The target is a CBS domain-containing protein from Bacillota. Its binding site is formed mostly by loops, including H16–N18, D40–L45 and M73–S79 of the sequence below, together with helix residues such as Q70 and Q71.

Target sequence: MKSVKDIMTSDVSICHTNDQLSDAASMMKEKNVGAIPVCDDQGNLMGMVTDRDLVIRGYAAKKPDSTPIQQVMSDRMYSCTPDCSLEEASRIMAEHQVRRLPVVENGKLSGILSLGDLSTEEMSDHAAGVALQDISERPEVH

The starting antibody Fv, with heavy and light variable domains: VH: EVQLQQSGTVLARPGTSVKMSCKASGYTLKEYATHWVKQRPGQGLEWIGSIHLSLRSRNYKQKFKGKAKLTAVTSASTAYMEVNSLTNEDSAVYYCTRMSSSEEDSYWGQGTLVTVSA VL: DIQMTQTTSSLSASLGDRVTIGCRASQDIGTSLNWYQQKPDGAVRLLIYYANELASGVPSRFSGSGSGTHFSLTISNLEQEDIGTYFCHQHYNRLYTFGSGTKLEIK

All structures and binding effects here are predicted by computation, not measured in a laboratory. Numbering is sequential along each chain. Antibody residues are marked heavy-chain or light-chain, and unmarked residues belong to the target. Each variant is built on and compared with the current lead, initially the starting design.

## Variant 1: CDR-H2

What consequence do heavy-chain R56G and S57A have for predicted binding? It becomes stronger, and this variant becomes the current lead.

Heavy-chain R56 rests against T81, whereas glycine only grazes N106 and G107. Heavy-chain position 57 stays at the edge of G107, and neighbouring heavy-chain L55 trades L45 for V104. Glycine may let the loop settle more comfortably, but neither replacement is tested alone.

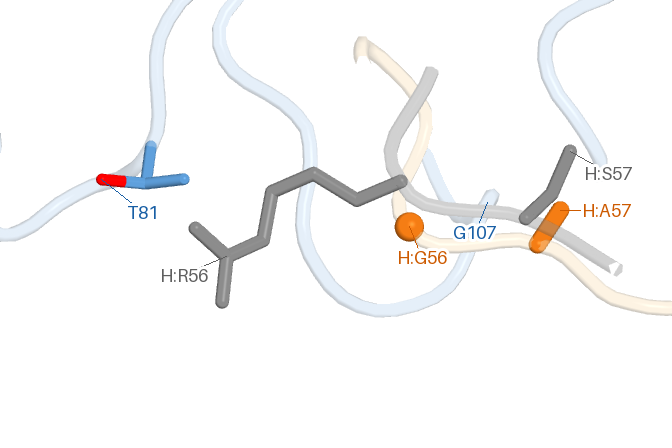
Heavy-chain R56G and S57A near T81 and G107, with old side chains gray, new ones orange and target residues blue. These views use one predicted model apiece and draw its polar contacts as dashes; some don't hold up in repeat predictions, and the text doesn't count them.

## Variant 2: CDR-H2 and CDR-L3

Which direction does predicted binding move with heavy-chain L55K and light-chain R94K? Downward.

The heavy-chain lysine reaches M46 and M77 and hydrogen-bonds to the M46 backbone, but gives up leucine's contact with V104. The light-chain lysine merely brushes N44, where arginine lay against N44 and M46. Placing a charge among nonpolar side chains may cost more than the new bond returns.

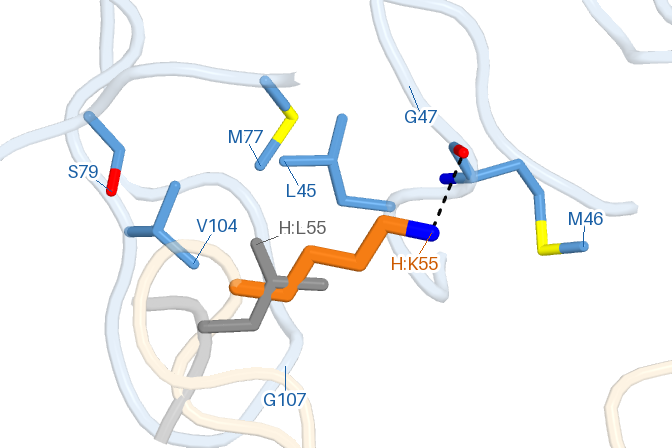
Heavy-chain L55K beside M46, M77, V104 and G107.

## Variant 3: CDR-H1 and CDR-L2

Is the variant with heavy-chain Y32E and light-chain Y50A a weaker or stronger partner for the target? Weaker, the prediction suggests.

Heavy-chain Y32 lies against D75 and R76; glutamate still touches R76 but brings negative charge close to D75. The light-chain alanine keeps Q71 and loses tyrosine's contact with Q70. Both repulsion and lost aromatic surface could contribute.

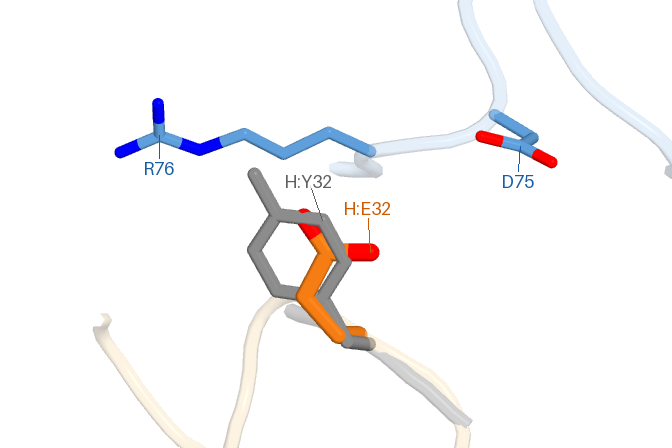
Heavy-chain Y32E next to D75 and R76.

## Variant 4: CDR-H1 and CDR-H3

Are heavy-chain Y32D and S100N likely to be harmful to binding? Yes, they are predicted to be very harmful.

Aspartate forms a salt bridge with R76 but loses the ring's contact with D75, while heavy-chain E103 loses a hydrogen bond to the D75 backbone. Heavy-chain position 100 hardly reaches D75 as either residue. A new charge pair apparently cannot make up for the other changes.

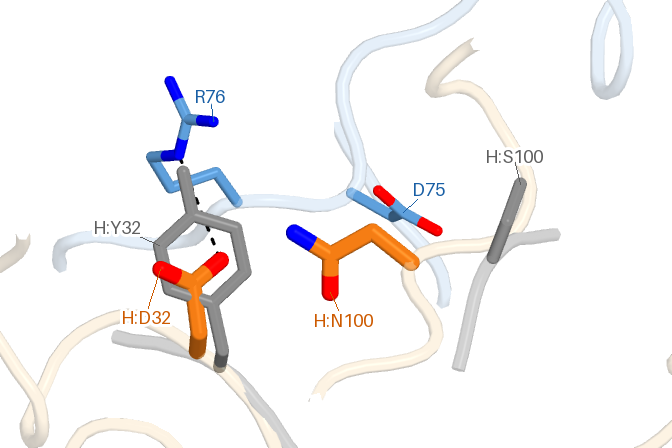
Heavy-chain Y32D and S100N near D75 and R76.

## Variant 5: CDR-L3

Weaker or stronger: the binder with light-chain R94V? Stronger, as modelled, and it becomes the current lead.

Arginine leans on N44 and M46 without forming a salt bridge. Valine keeps N44, and its backbone hydrogen-bonds to D40. Light-chain N93 also settles against D40, and light-chain Y92 against N18. A compact side chain may let this loop sit closer to the target.

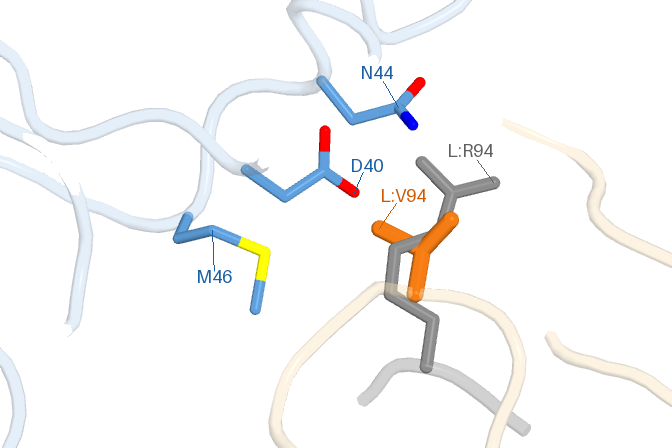
Light-chain R94V with D40, N44 and M46.

## Variant 6: CDR-H2 and CDR-H3

For predicted binding, is the variant with heavy-chain L55S and S102G an upgrade or a downgrade? A downgrade.

Serine at heavy-chain 55 retains V104 and the backbone bond to G107 but no longer covers M77. Glycine at heavy-chain 102 keeps only a backbone bond to D75, losing the hydroxyl's hydrogen bonds and the contact with Q71. Either trimming could explain the decline.

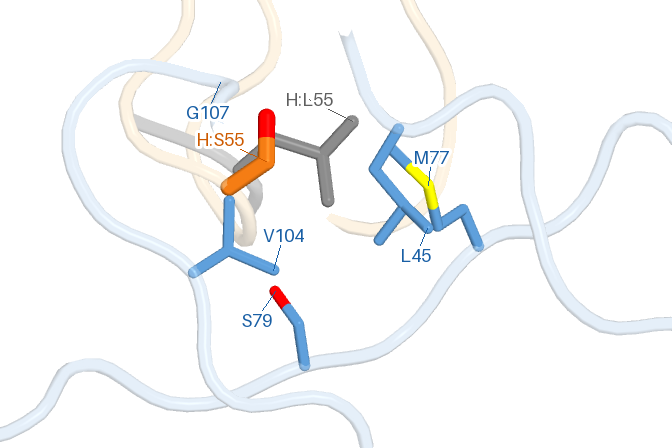
Heavy-chain L55S among M77, V104 and G107.

## Variant 7: CDR-L1 and CDR-L2

What do light-chain T31Q and Y50W do to predicted binding? They strengthen it, and both pass into the current lead.

Threonine has little contact, whereas glutamine rests on P68 and bonds through its backbone to N18. Tryptophan gives up tyrosine's hydrogen bonds to Q70 and Q71 but spreads across T17, N18, P68, Q70 and Q71. Heavy-chain S101 and S102 also gain bonds to Q70. Broader coverage plausibly helps, though the credit belongs to the pair.

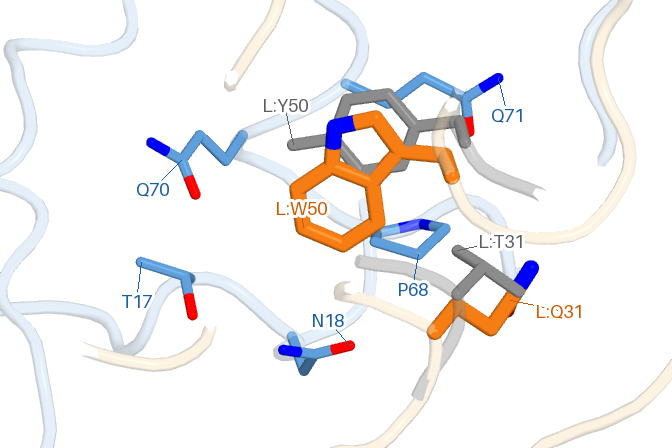
Light-chain T31Q and Y50W against T17, N18, P68, Q70 and Q71.

## Variant 8: CDR-H2

Which way does predicted binding move with heavy-chain H52Y? Sharply downward.

Like histidine, tyrosine touches M77, and it adds hydrogen bonds to the backbones of D75 and M77. Meanwhile, heavy-chain S101 and S102 lose their bonds to Q70. The larger ring may displace CDR-H3, but the contacts do not readily explain so large a drop.

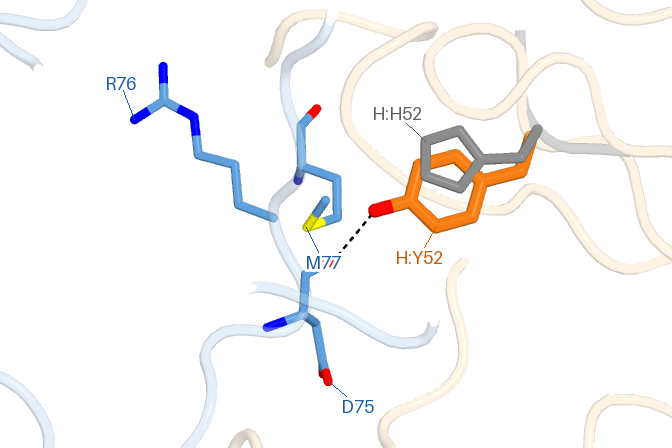
Heavy-chain H52Y alongside D75, R76 and M77.

## Variant 9: CDR-H2 and CDR-L2

Do heavy-chain L55E and light-chain E53D make a weaker or stronger partner? A much weaker one, according to the prediction.

The heavy-chain glutamate still lies on M77 and V104, but the backbone bond to G107 gives way to one with S79. The shorter light-chain aspartate keeps its bond to Q71 and loses the salt bridge with K63. A carboxylate in nonpolar surroundings and a broken charge pair are both plausible costs.

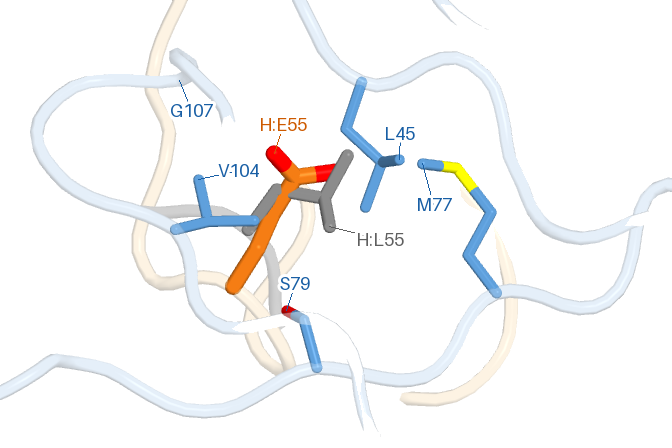
Heavy-chain L55E near M77, S79, V104 and G107.

## Variant 10: CDR-L3

Is light-chain N93F likely to harm binding? Yes, the predicted harm is severe.

Asparagine sits against D40, whereas phenylalanine finds no lasting contact with the target. Hydrogen bonds from CDR-H3 to Q70 and from light-chain Q31 to N18 also disappear. A bulky nonpolar ring seems poorly suited to this acidic loop.

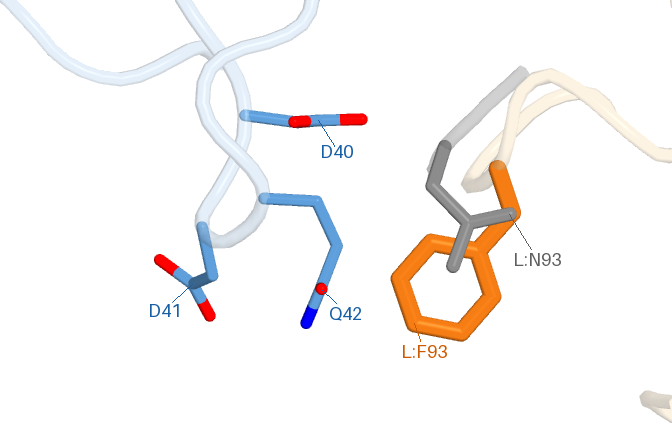
Light-chain N93F by D40, D41 and Q42.

## Variant 11: CDR-H3

Weaker or stronger: the binder with heavy-chain S102Q? Far weaker, as computed.

Serine nestles against Q70 and hydrogen-bonds to both its backbone and D75. Glutamine keeps only the bond from its own backbone to D75, and heavy-chain S101 loses its bond to Q70. Although also polar, glutamine is probably too long to bridge the same partners.

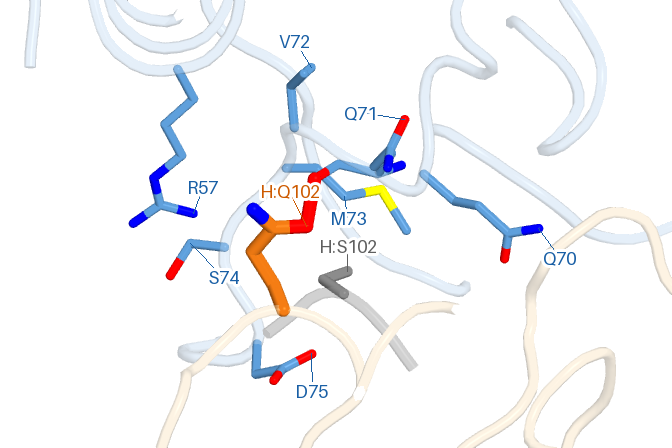
Heavy-chain S102Q beside the Q70–D75 stretch.

## Variant 12: CDR-H2 and CDR-H3

Is the variant with heavy-chain L55V and S102T a predicted upgrade or downgrade? A large downgrade.

Valine keeps M77 and the G107 bond but falls short of V104. Threonine preserves the D75 bonds yet shifts from Q70 to Q71 and M73, while heavy-chain E103 loses bonds to S74 and the D75 backbone. Both replacements are conservative, which suggests that exact shape matters at one or both positions.

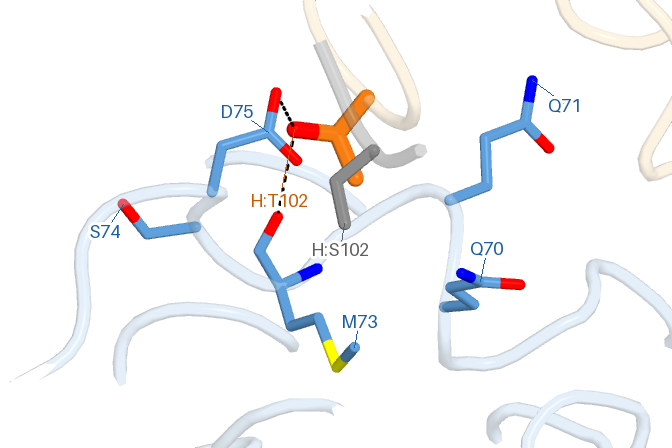
Heavy-chain S102T with Q70, Q71, M73 and D75.

## Variant 13: CDR-H1 and CDR-L1

What consequence do heavy-chain Y32W and light-chain S32A have? Predicted binding becomes weaker.

Tryptophan covers D75 and R76 as tyrosine does, while alanine removes serine's hydrogen bond to N18. Heavy-chain S101, S102 and E103 each lose a bond to D75, although heavy-chain E103 gains a salt bridge with the target's R57. The bigger ring may disturb CDR-H3, or the missing light-chain hydroxyl may be responsible.

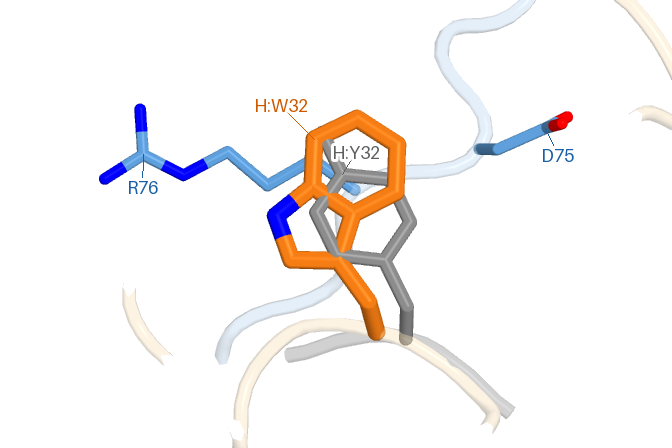
Heavy-chain Y32W against D75 and R76.

## Variant 14: CDR-H2

In which direction does heavy-chain A57R take predicted binding? Downward.

Alanine only skims N106 and G107. Arginine lies against G107 and hydrogen-bonds to the backbones of L45 and G107. Elsewhere, light-chain Q31 loses N18 and P68, and heavy-chain S101 loses its bond to Q70. The local gain may come at the expense of the fit across the site.

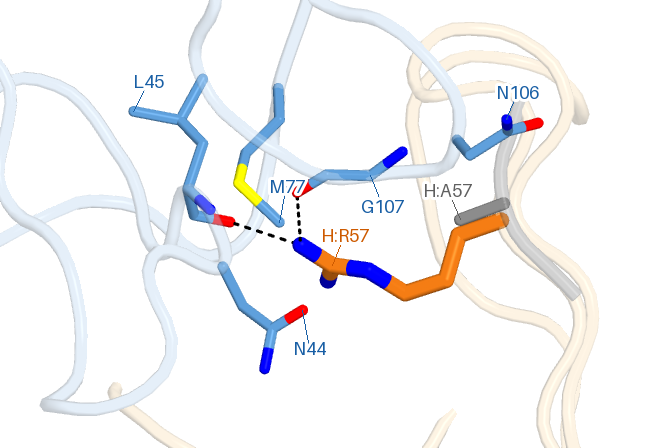
Heavy-chain A57R near L45, N106 and G107.

## Variant 15: CDR-L1 and CDR-L3

Is the variant with light-chain S32T and Y92F a weaker or stronger partner? Much weaker, the modelling indicates.

Threonine loses serine's bond to N18 and scarcely reaches Q70. Phenylalanine holds no stable contact, where tyrosine rests on H16 and D41. An added methyl group and a missing hydroxyl are small changes, but one or both seem to unsettle the fit to these polar loops.

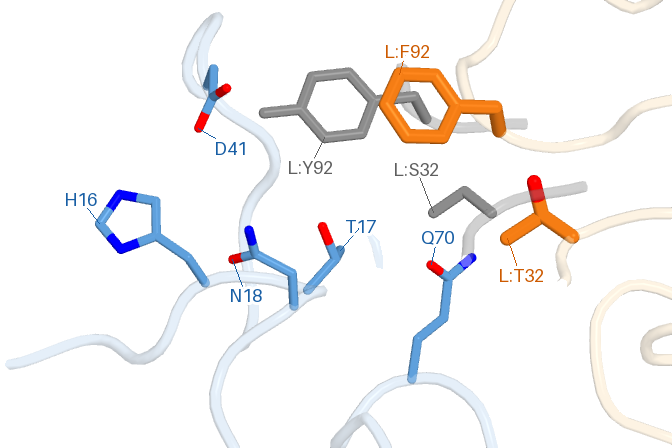
Light-chain S32T and Y92F around H16, N18, D41 and Q70.

## Variant 16: CDR-L1 and CDR-L2

Are light-chain G30Y and W50Y likely to be harmful? Yes, they are expected to weaken binding.

Tyrosine at light-chain 30 adds packing and a hydrogen bond at N18, which glycine hardly touches. Tyrosine at light-chain 50 keeps P68, Q70 and Q71 but uncovers T17 and N18, and CDR-H3 loses its bonds to Q70. This fits a role for tryptophan's breadth, without isolating it.

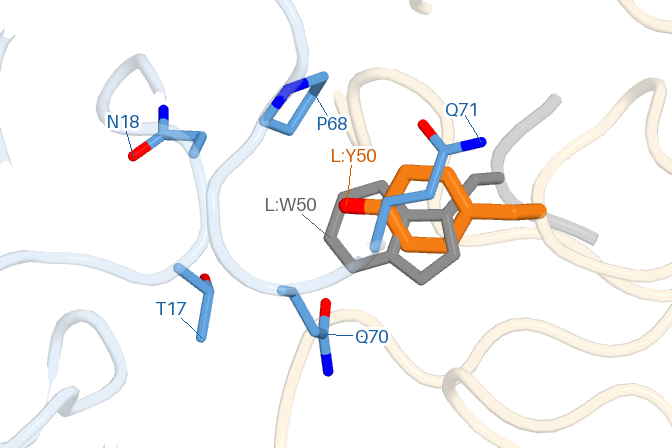
Light-chain W50Y over T17, N18, P68, Q70 and Q71.

## The overall best design

Variant 7 is the overall best, carrying heavy-chain R56G and S57A with light-chain T31Q, Y50W and R94V. It is predicted to bind far better than the starting design, and its interface is modelled with confidence.

Final sequence: VH: EVQLQQSGTVLARPGTSVKMSCKASGYTLKEYATHWVKQRPGQGLEWIGSIHLSLGARNYKQKFKGKAKLTAVTSASTAYMEVNSLTNEDSAVYYCTRMSSSEEDSYWGQGTLVTVSA VL: DIQMTQTTSSLSASLGDRVTIGCRASQDIGQSLNWYQQKPDGAVRLLIYWANELASGVPSRFSGSGSGTHFSLTISNLEQEDIGTYFCHQHYNVLYTFGSGTKLEIK

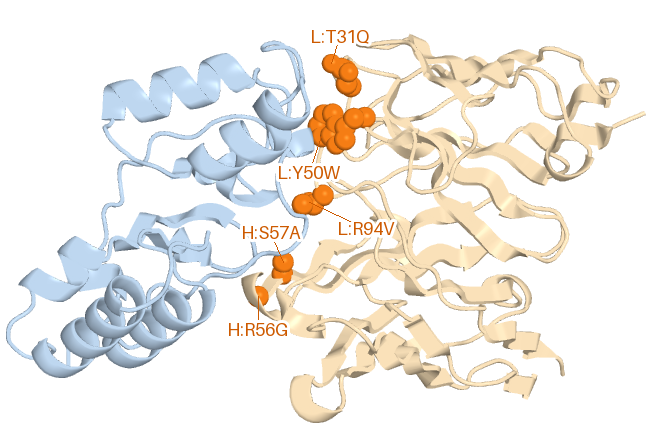
The final complex, with the target pale blue, the binder pale orange and side chains that differ from the start as orange spheres.

## What this target wants

On the heavy chain, the predictions favor a CDR-H3 hydrogen-bond network, with S101 and a small, unbranched S102 linking Q70 to D75, and E103 engaging S74 and D75. They favor heavy-chain Y32 against D75 and R76, heavy-chain H52 against M77, nonpolar heavy-chain L55 spanning M77 and V104, and small residues at heavy-chain 56 and 57. Heavy-chain E31 pairs with R76, though it is never varied.

On the light chain, they favor a broad aromatic at 50 with glutamine at 31, serine at 32 bonding to N18, and a glutamate at 53 long enough to reach K63. Along the D40–N44 loop, light-chain Y92, polar light-chain N93 and compact light-chain V94 are preferred. Many of these preferences rest on paired replacements and remain tentative.

The predictions argue against charge at heavy-chain 55, acids at heavy-chain 32, and extra bulk at heavy-chain 52, 57 and 102 or light-chain 93. A new hydrogen bond or salt bridge is no sure gain, especially when contacts with Q70, D75 or N18 loosen as it forms.